Student: The target is a DUF2922 domain-containing protein from unclassified Caudoviricetes: MAKRVTVDYKNGETRHFEAEETSDIENAVMGLCDTIMFPLTNGTMQVIYIPNTIGINFEPEEIEVYGDGETE

The starting design is an antibody Fv: VH: EVQLVESGGGLVQPGRSLRLSCTASGFIFSAHSMDWVRQAPGKGLEWVAEILGGTNGHHTEYAESVKGRFTISRDDSKSIVYLQMNSLRTEDTALYYCTRFNYIYRNYQFLLVMDVWGKGTTVTVSS VL: DIQMTQSPSSVSASVGDRVTITCRASQSIRGFVNWYQQKPGKAPKLLIYKASNLYSGVPSRFSGSGSGTDFTLTISSLQPEDFASYFCQQLLKVPWTFGGGTKVEME

Backbone model:
């Protein structure tokens, strides 16, 4: 399943990415590197330079709850 | 043990210069952004400067009150961050802390913190 | 720049009291707020990050809440070691601004 990654940057900007997968983050979690890389659903590779960020959120894909069974 | 130790403070006259040092130990220094935060006597905390961590291009940011007078730099081989303070003014009188930015991974998020602070070094600018 | 207005500036309290400290940001900071404790002559120590997450080793009597512009640090039952100053800090964007502080002192 594709995942949405939300990155908040120190300059106040927010970017959203539709990731193909995000499983290769263990080194960043351990503090062993300063970048995160993941493939996008469009086939390109996204690189995030962690020191530029205030937060990175790996959001799971979700069904629209407030659609109330309405397909949107 | 993660530690930050500041040095280089002292008493100086207005218009003079000082160089502060902060020696880091117990962590991979080069991976962390480093900041200076100051506290004037009896006052709150004021962020002064930041130098980004990482493998290339150490970007710096400065509080408006010090821009053009202060320069933050780092030597990753020695695990030291510096604050060069030129054209000192009486309002620069403060206890200067060195602090480390870190990221806490929780609930699928990396979240920014200043998790380690040194004890500070005192700068007094007085005629 | 984002202004952080902290209140009260001081509070007198007794051991066992519930203490509430507030910070208001001049614009929405989306919960990018951290809280610190500072004892006299000591460096600040992190208590709470991202509005409500308790930092490792911090006693559970400390809690944080809020969203948007209004944030609260609560000490549910004040202990003798909790007499200190407390600061909020916004971490949405540079410059990283702090609240003016709240001194919690013995009544």
């Amino acid at each position: 399943m594709a995942k949405r990654v939300t990155v908040d940057y120190k300059n106040g900007e927010t970017r959203h990415f539709e990731a193909e997968e995000t499983s290769d983050i263990e080194n960043a979690v351990m503090g062993l590197c300063d970048t995160i890389m993941f493939p996008l659903t469009n086939g390109t590779m996204q690189v995030i330079y962690i020191p530029n960020t205030i937060g990175i959120n790996f959001e799971p894909e979700e069904i629209e709850v407030y659609g109330d069974g309405e397909t949107e | 043990e993660v530690q930050l130790v500041e040095s280089g403070g002292g008493l100086v006259q207005p218009g003079r210069s000082l160089r502060l040092s902060c020696t880091a130990s117990g962590f991979i220094f080069s991976a962390h952004s480093m900041d200076w935060v100051r506290q004037a006597p009896g006052k709150g905390l004021e962020w002064v400067a930041e130098i980004l961590g990482g493998t290339n291009g150490h970007h710096t940011e400065y509080a408006e009150s010090v821009k053009g007078r202060f320069t933050i730099s780092r030597d990753d081989s020695k695990s030291i961050v510096y604050l060069q303070m030129n054209s000192l003014r009486t309002e620069d009188t403060a206890l200067y802390y060195c602090t480390r930015f870190n990221y806490i991974y929780r609930n699928y998020q990396f979240l920014l913190v200043m998790d380690v602070w040194g004890k500070g070094t005192t700068v007094t600018v007085s005629s | 720049d984002i202004q952080m207005t902290q209140s009260p500036s001081s509070v007198s309290a007794s051991v066992g009291d519930r203490v509430t400290i507030t910070c208001r940001a001049s614009q929405s900071i989306r919960g990018f707020v951290n809280w610190y404790q500072q004892k006299p002559g000591k460096a600040p120590k992190l208590l709470i990050y991202k509005a409500s997450n308790l930092y490792s080793g911090v006693p559970s009597r400390f809690s944080g809440s809020g969203s948007g512009t209004d944030f609260t640090l609560t000490i549910s039952s004040l202990q003798p070691e909790d007499f200190a100053s407390y600061f909020c800090q916004q971490l949405l964007k540079v410059p990283w601004t702090f609240g003016g502080g709240t001194k919690v002192e013995m009544e």

How does it sit?

Tutor: Every structure and effect here is predicted, and none comes from measurement. HC and LC mark the antibody's heavy and light chains, each numbered sequentially.

In CDR-H3, HC Tyr108, Phe110 and Leu112 pair their backbones with target strand residues Phe58, Ile56 and Ile54. HC Glu50 forms a salt bridge with target Lys10, as LC Arg30 does with target Asp8.

Student: Any binding penalty from HC Phe110 to Leu?

Tutor: None; it's a predicted bonus. Phe touches target Ala28, Val29, Ile36, Ile56 and Phe58. Leu nestles against target Val29, Ile50 and Ile56 and keeps the backbone hydrogen bond. This hydrophobic patch may suit a smaller, branched side chain better than a flat ring. The variant becomes the working design, which the next round is built on and compared with.

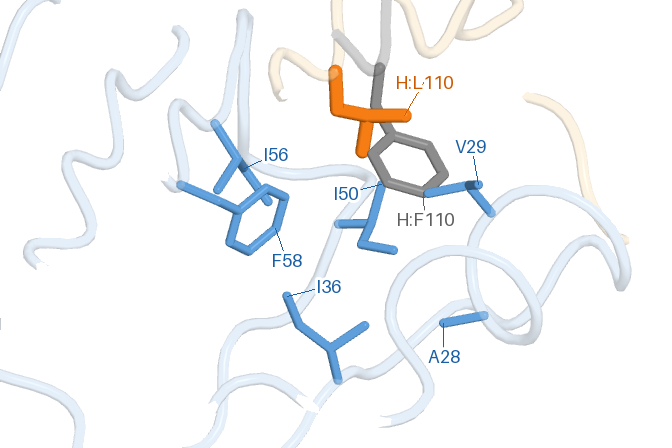
HC Phe110 to Leu, with the old side chain gray, the new one orange, and target residues including Val29, Ile50 and Ile56 blue. The close-ups each come from a single predicted structure, whose polar contacts are dashed; a bond that most other predictions lack is treated as absent in the text.

Student: After HC Arg106 to Asp, does the binder attach better?

Tutor: No, it is predicted to attach about as before. Neither residue holds a steady target contact from this CDR-H3 position, which probably explains why reversing the charge matters little. Arg stays.

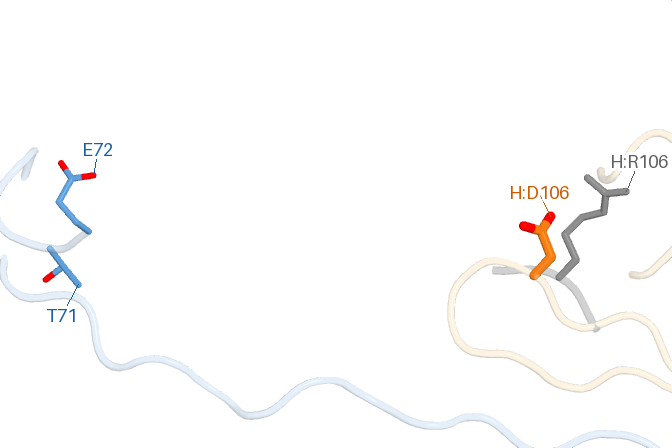
HC Arg106 to Asp, with target Thr71 and Glu72.

Student: Would dropping HC Gly57 to Val mean missing a better binder?

Tutor: No, modelled binding is about the same, so Gly stays. In CDR-H2, Gly grazes target Tyr49, while Val makes no lasting contact. Elsewhere, HC Tyr103 picks up target Leu32 and HC Tyr105 lets go of target Ile25.

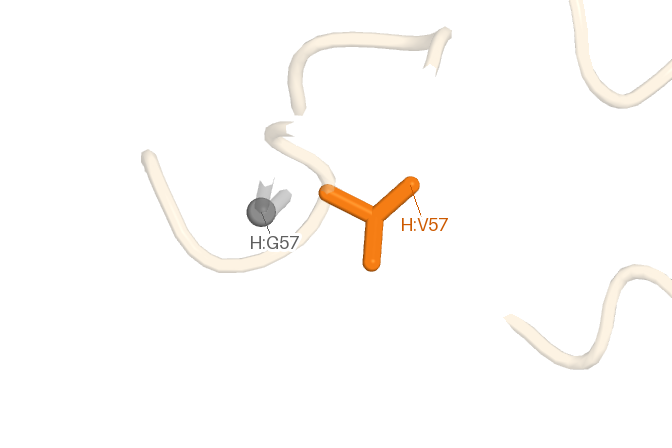
HC Gly57 to Val, with no target residue near enough to draw.

Student: Does LC Lys93 to Gln carry a penalty?

Tutor: None is predicted, and no bonus either. In CDR-L3, Lys lies against target loop residue Asn11 and its neighbour Gly12. Gln keeps only the latter contact, so the former appears dispensable. Lys stays.

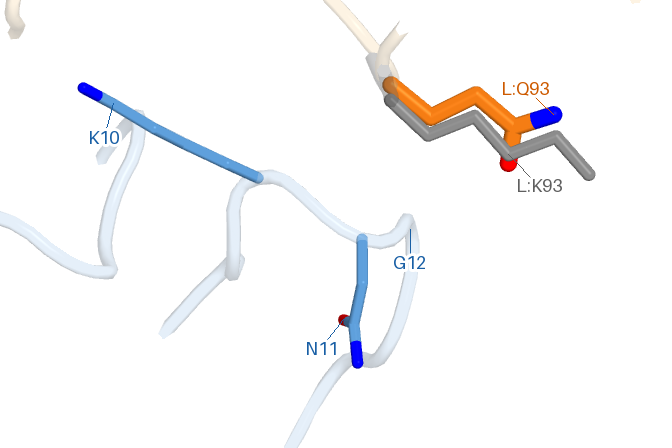
LC Lys93 to Gln, with target Lys10, Asn11 and Gly12.

Student: Is attachment better after HC Leu52 to Phe?

Tutor: No, computed binding is much as before. Leu in CDR-H2 rests on target Pro51, and Phe also reaches target Lys10 and Asn52. Touching more residues need not help, and Leu remains.

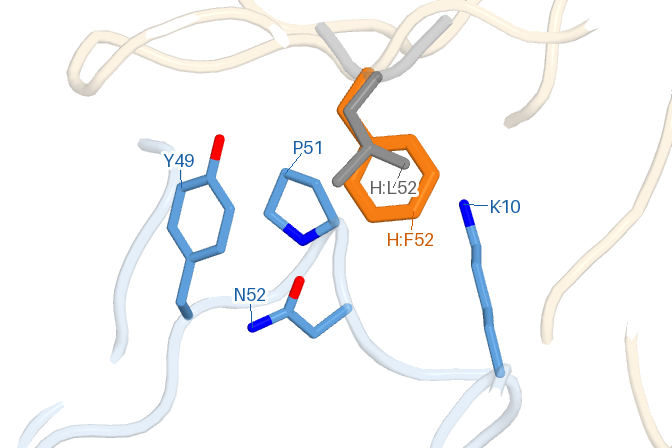
HC Leu52 to Phe, with target Lys10, Tyr49, Pro51 and Asn52.

Student: Suppose I drop the pair HC Tyr108 to Trp and HC Leu110 to Asp. Do I miss a better binder?

Tutor: No, drop it; predicted binding declines sharply. The original residues pair with the target's backbone at Phe58 and Ile56, but the variant cannot be placed reliably, so its contacts are unknown. Burying Asp's charge among target Val29, Ile50 and Ile56 would plausibly be costly, though this round cannot separate the two replacements.

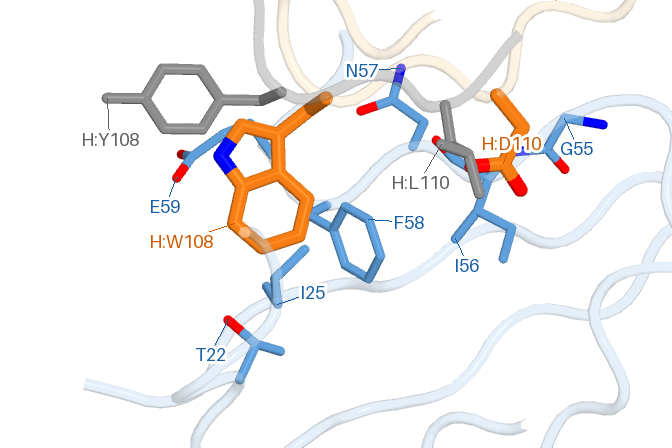
HC Tyr108 to Trp and HC Leu110 to Asp, laid onto the working design's pose, with target residues including Ile56, Asn57 and Phe58.

Student: Any penalty from LC Leu54 to Ile?

Tutor: Neither penalty nor bonus is expected. These similar hydrophobic residues both lack a steady target contact from CDR-L2, and Leu stays.

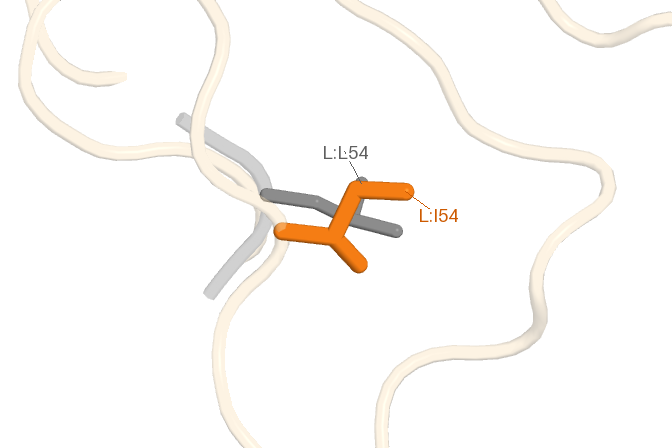
LC Leu54 to Ile, with no target residue close enough to show.

Student: Does LC Leu54 to Arg make it attach better?

Tutor: No, the prediction is about as before. Even a long, charged side chain finds no regular partner, suggesting that this position lies outside the interface. Leu stays again.

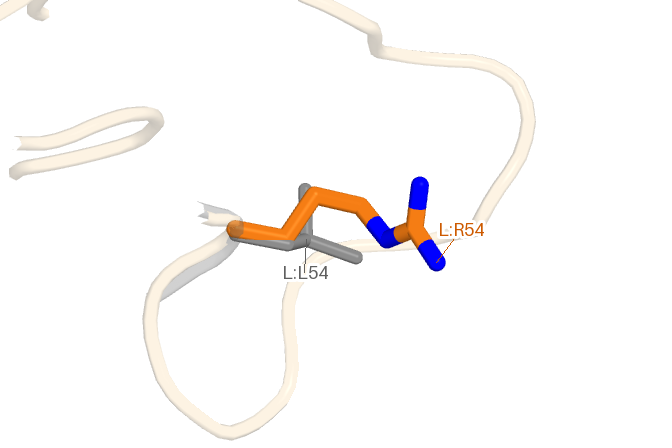
LC Leu54 to Arg, with no target residue within drawing range.

Student: I'm tempted to drop HC Arg106 to Tyr. Would I miss a better binder?

Tutor: No, it is predicted to bind about the same. Like Arg and Asp, Tyr has no settled contact with the target. The working design keeps Arg.

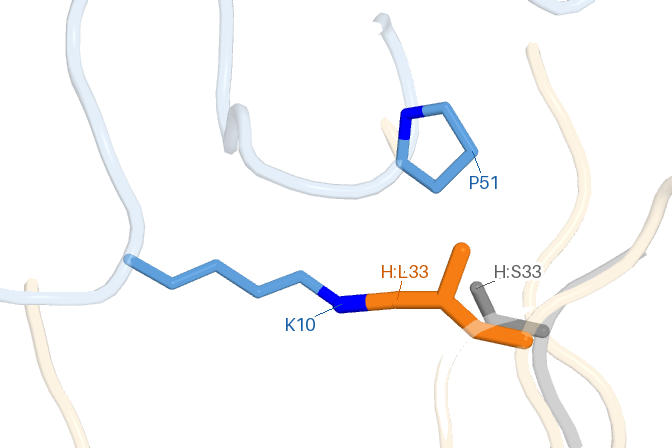
HC Ser33 to Leu, with target Lys10 and Pro51.

Student: Taking the rounds in order, HC Ser33 to Leu with LC Arg30 to Leu comes just before that replacement. Any penalty from the pair?

Tutor: Yes, a large predicted penalty, with no dependable placement for the variant. HC Ser33 in CDR-H1 just brushes target Lys10 and Pro51, where Leu might crowd the site. In CDR-L1, Leu cannot form LC Arg30's salt bridge with target Asp8. Either could be responsible. Neither is kept, so HC Arg106 to Tyr is compared with the same working design.

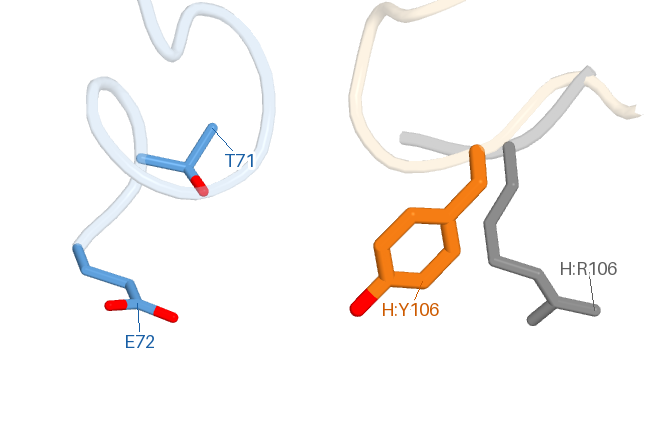
HC Arg106 to Tyr, with target Thr71 and Glu72.

Student: With HC Tyr103 to Phe and LC Arg30 to Tyr together, does it attach better?

Tutor: No, it is predicted to attach far less well, and its pose is uncertain. Phe lacks the hydroxyl through which HC Tyr103 bonds to the backbone of target Ile50 and Thr53. Tyr lacks the charge that pairs LC Arg30 with target Asp8. Either loss might explain the decline, and both original residues stay.

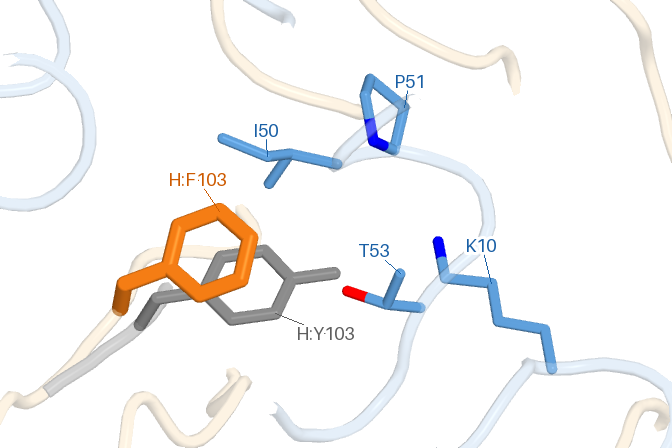
HC Tyr103 to Phe, with target Lys10, Ile50, Pro51 and Thr53.

Student: Would leaving out LC Phe32 to Tyr cost me a better binder?

Tutor: Yes, keep it; modelled binding improves. In CDR-L1, Phe lies against target Asp8 and Ile54. Tyr preserves both contacts, reaches target Gly55 and hydrogen-bonds to target Asp8. The gain probably comes from giving that carboxylate a hydroxyl partner without sacrificing the ring's packing. Tyr joins the working design.

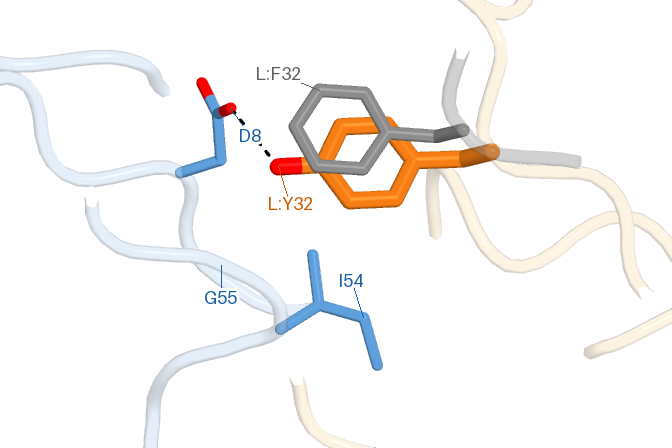
LC Phe32 to Tyr, with target Asp8, Ile54 and Gly55.

Student: Is there a penalty for LC Leu91 to Tyr?

Tutor: Yes, a predicted penalty. Both residues meet target Ile54 from CDR-L3, but with Tyr, HC Phe101 loses its own contact there, and HC Asn56 loses a backbone hydrogen bond to target Tyr49. The bulkier ring may disturb the surrounding fit. Leu stays.

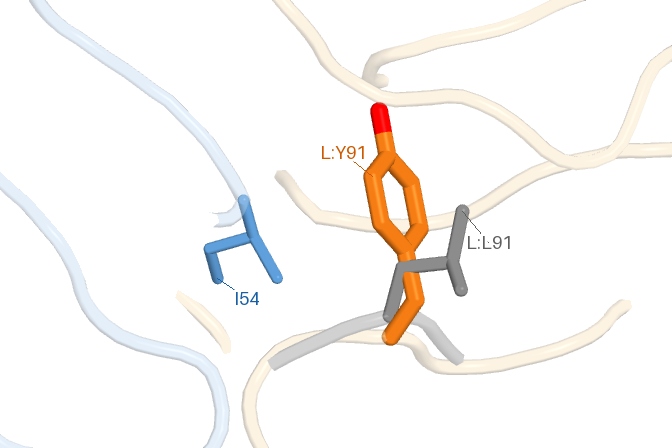
LC Leu91 to Tyr, with target Ile54.

Student: Does it attach better after LC Leu91 to Trp?

Tutor: No, it is expected to attach less well. Trp still touches target Ile54, but the same HC contacts vanish, and LC Tyr32 parts from target Gly55. A new contact between HC Leu112 and target Pro51 apparently cannot compensate. Both aromatics seem too bulky here, so Leu remains.

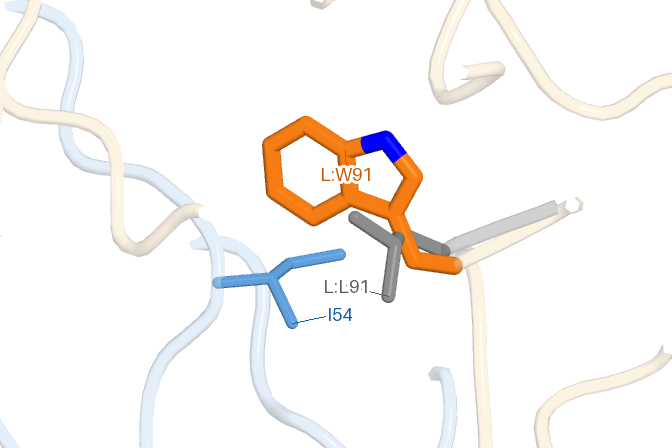
LC Leu91 to Trp, with target Ile54.

Student: If I drop HC Asn56 to Ser, am I missing a better binder?

Tutor: No, computed binding is about level. Ser in CDR-H2 still leans on target Tyr49 but loses the backbone hydrogen bond to it. Losing that bond alone therefore seems insufficient to explain the previous two rounds. Asn stays.

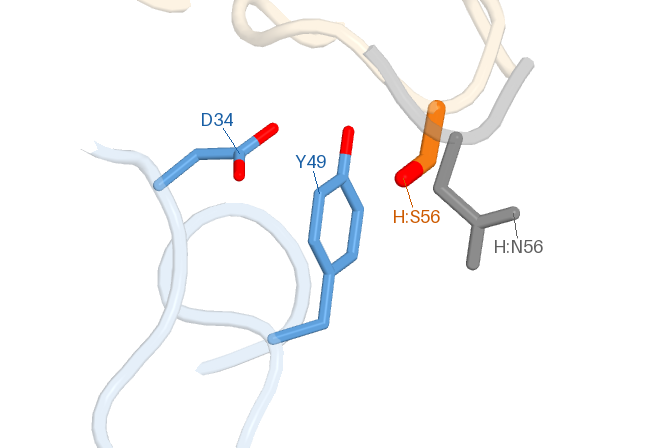
HC Asn56 to Ser, with target Asp34 and Tyr49.

Student: Any penalty from HC Phe101 to Glu with LC Val94 to Leu?

Tutor: None; the pair brings a predicted bonus. In CDR-H3, Glu trades Phe's contact with target Ile54 for a salt bridge with target Lys10. In CDR-L3, Leu keeps Val's backbone hydrogen bond with that lysine and adds packing against it. HC Tyr103 regains its bonds to the backbone of target Ile50 and Thr53, while LC Leu91 leaves target Ile54.

Lysine has a charged tip on a hydrocarbon stem, so an acid and a hydrophobic neighbour could each help, though neither can be credited alone. Both enter the working design.

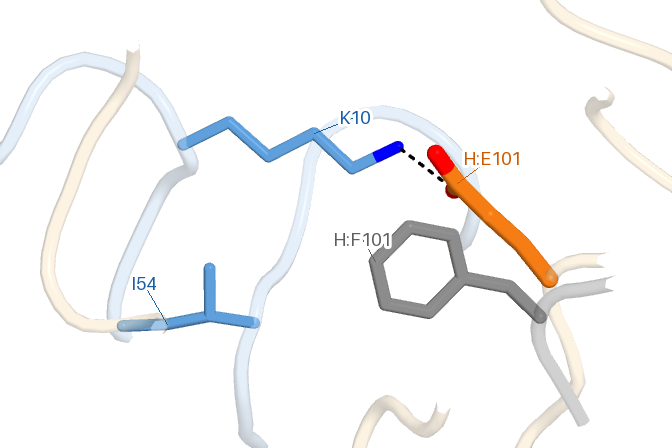
HC Phe101 to Glu, with target Lys10 and Ile54.

Student: Which variant ranks highest overall?

Tutor: The one combining HC Phe110 to Leu, HC Phe101 to Glu, LC Phe32 to Tyr and LC Val94 to Leu. It is predicted to bind far better than the start, with a confidently modelled interface: VH: EVQLVESGGGLVQPGRSLRLSCTASGFIFSAHSMDWVRQAPGKGLEWVAEILGGTNGHHTEYAESVKGRFTISRDDSKSIVYLQMNSLRTEDTALYYCTRENYIYRNYQLLLVMDVWGKGTTVTVSS VL: DIQMTQSPSSVSASVGDRVTITCRASQSIRGYVNWYQQKPGKAPKLLIYKASNLYSGVPSRFSGSGSGTDFTLTISSLQPEDFASYFCQQLLKLPWTFGGGTKVEME

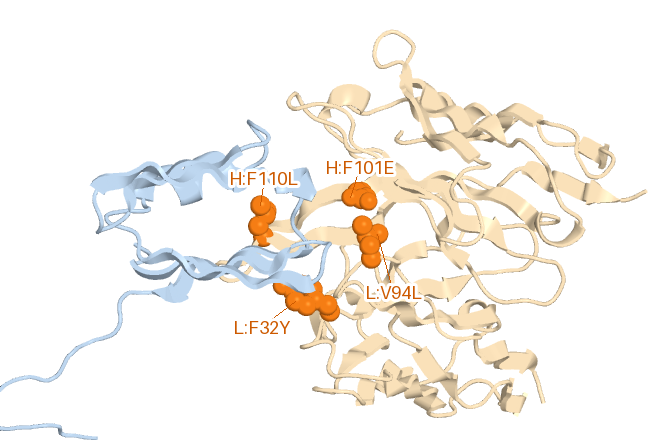
The whole final complex, with the target pale blue, the binder pale orange and side chains that differ from the start as orange spheres.

Student: What does this target want from a binder?

Tutor: The predictions favor a CDR-H3 backbone paired with target Ile54, Ile56 and Phe58, with aliphatic HC Leu110 in the adjoining hydrophobic patch. Around target Lys10, they favor acids at HC Glu50 and Glu101 together with hydrophobic LC Leu94 and Trp96. At target Asp8, they favor LC Tyr32's hydroxyl alongside LC Arg30's positive charge.

They argue against large aromatics in place of LC Leu91. On the evidence of paired replacements only, they also caution against putting a charge at HC Leu110, enlarging HC Ser33 or Tyr108, and removing HC Tyr103's hydroxyl or LC Arg30's charge. Positions without steady contacts, such as HC Arg106 and LC Leu54, tolerate varied chemistry but show no predicted gain.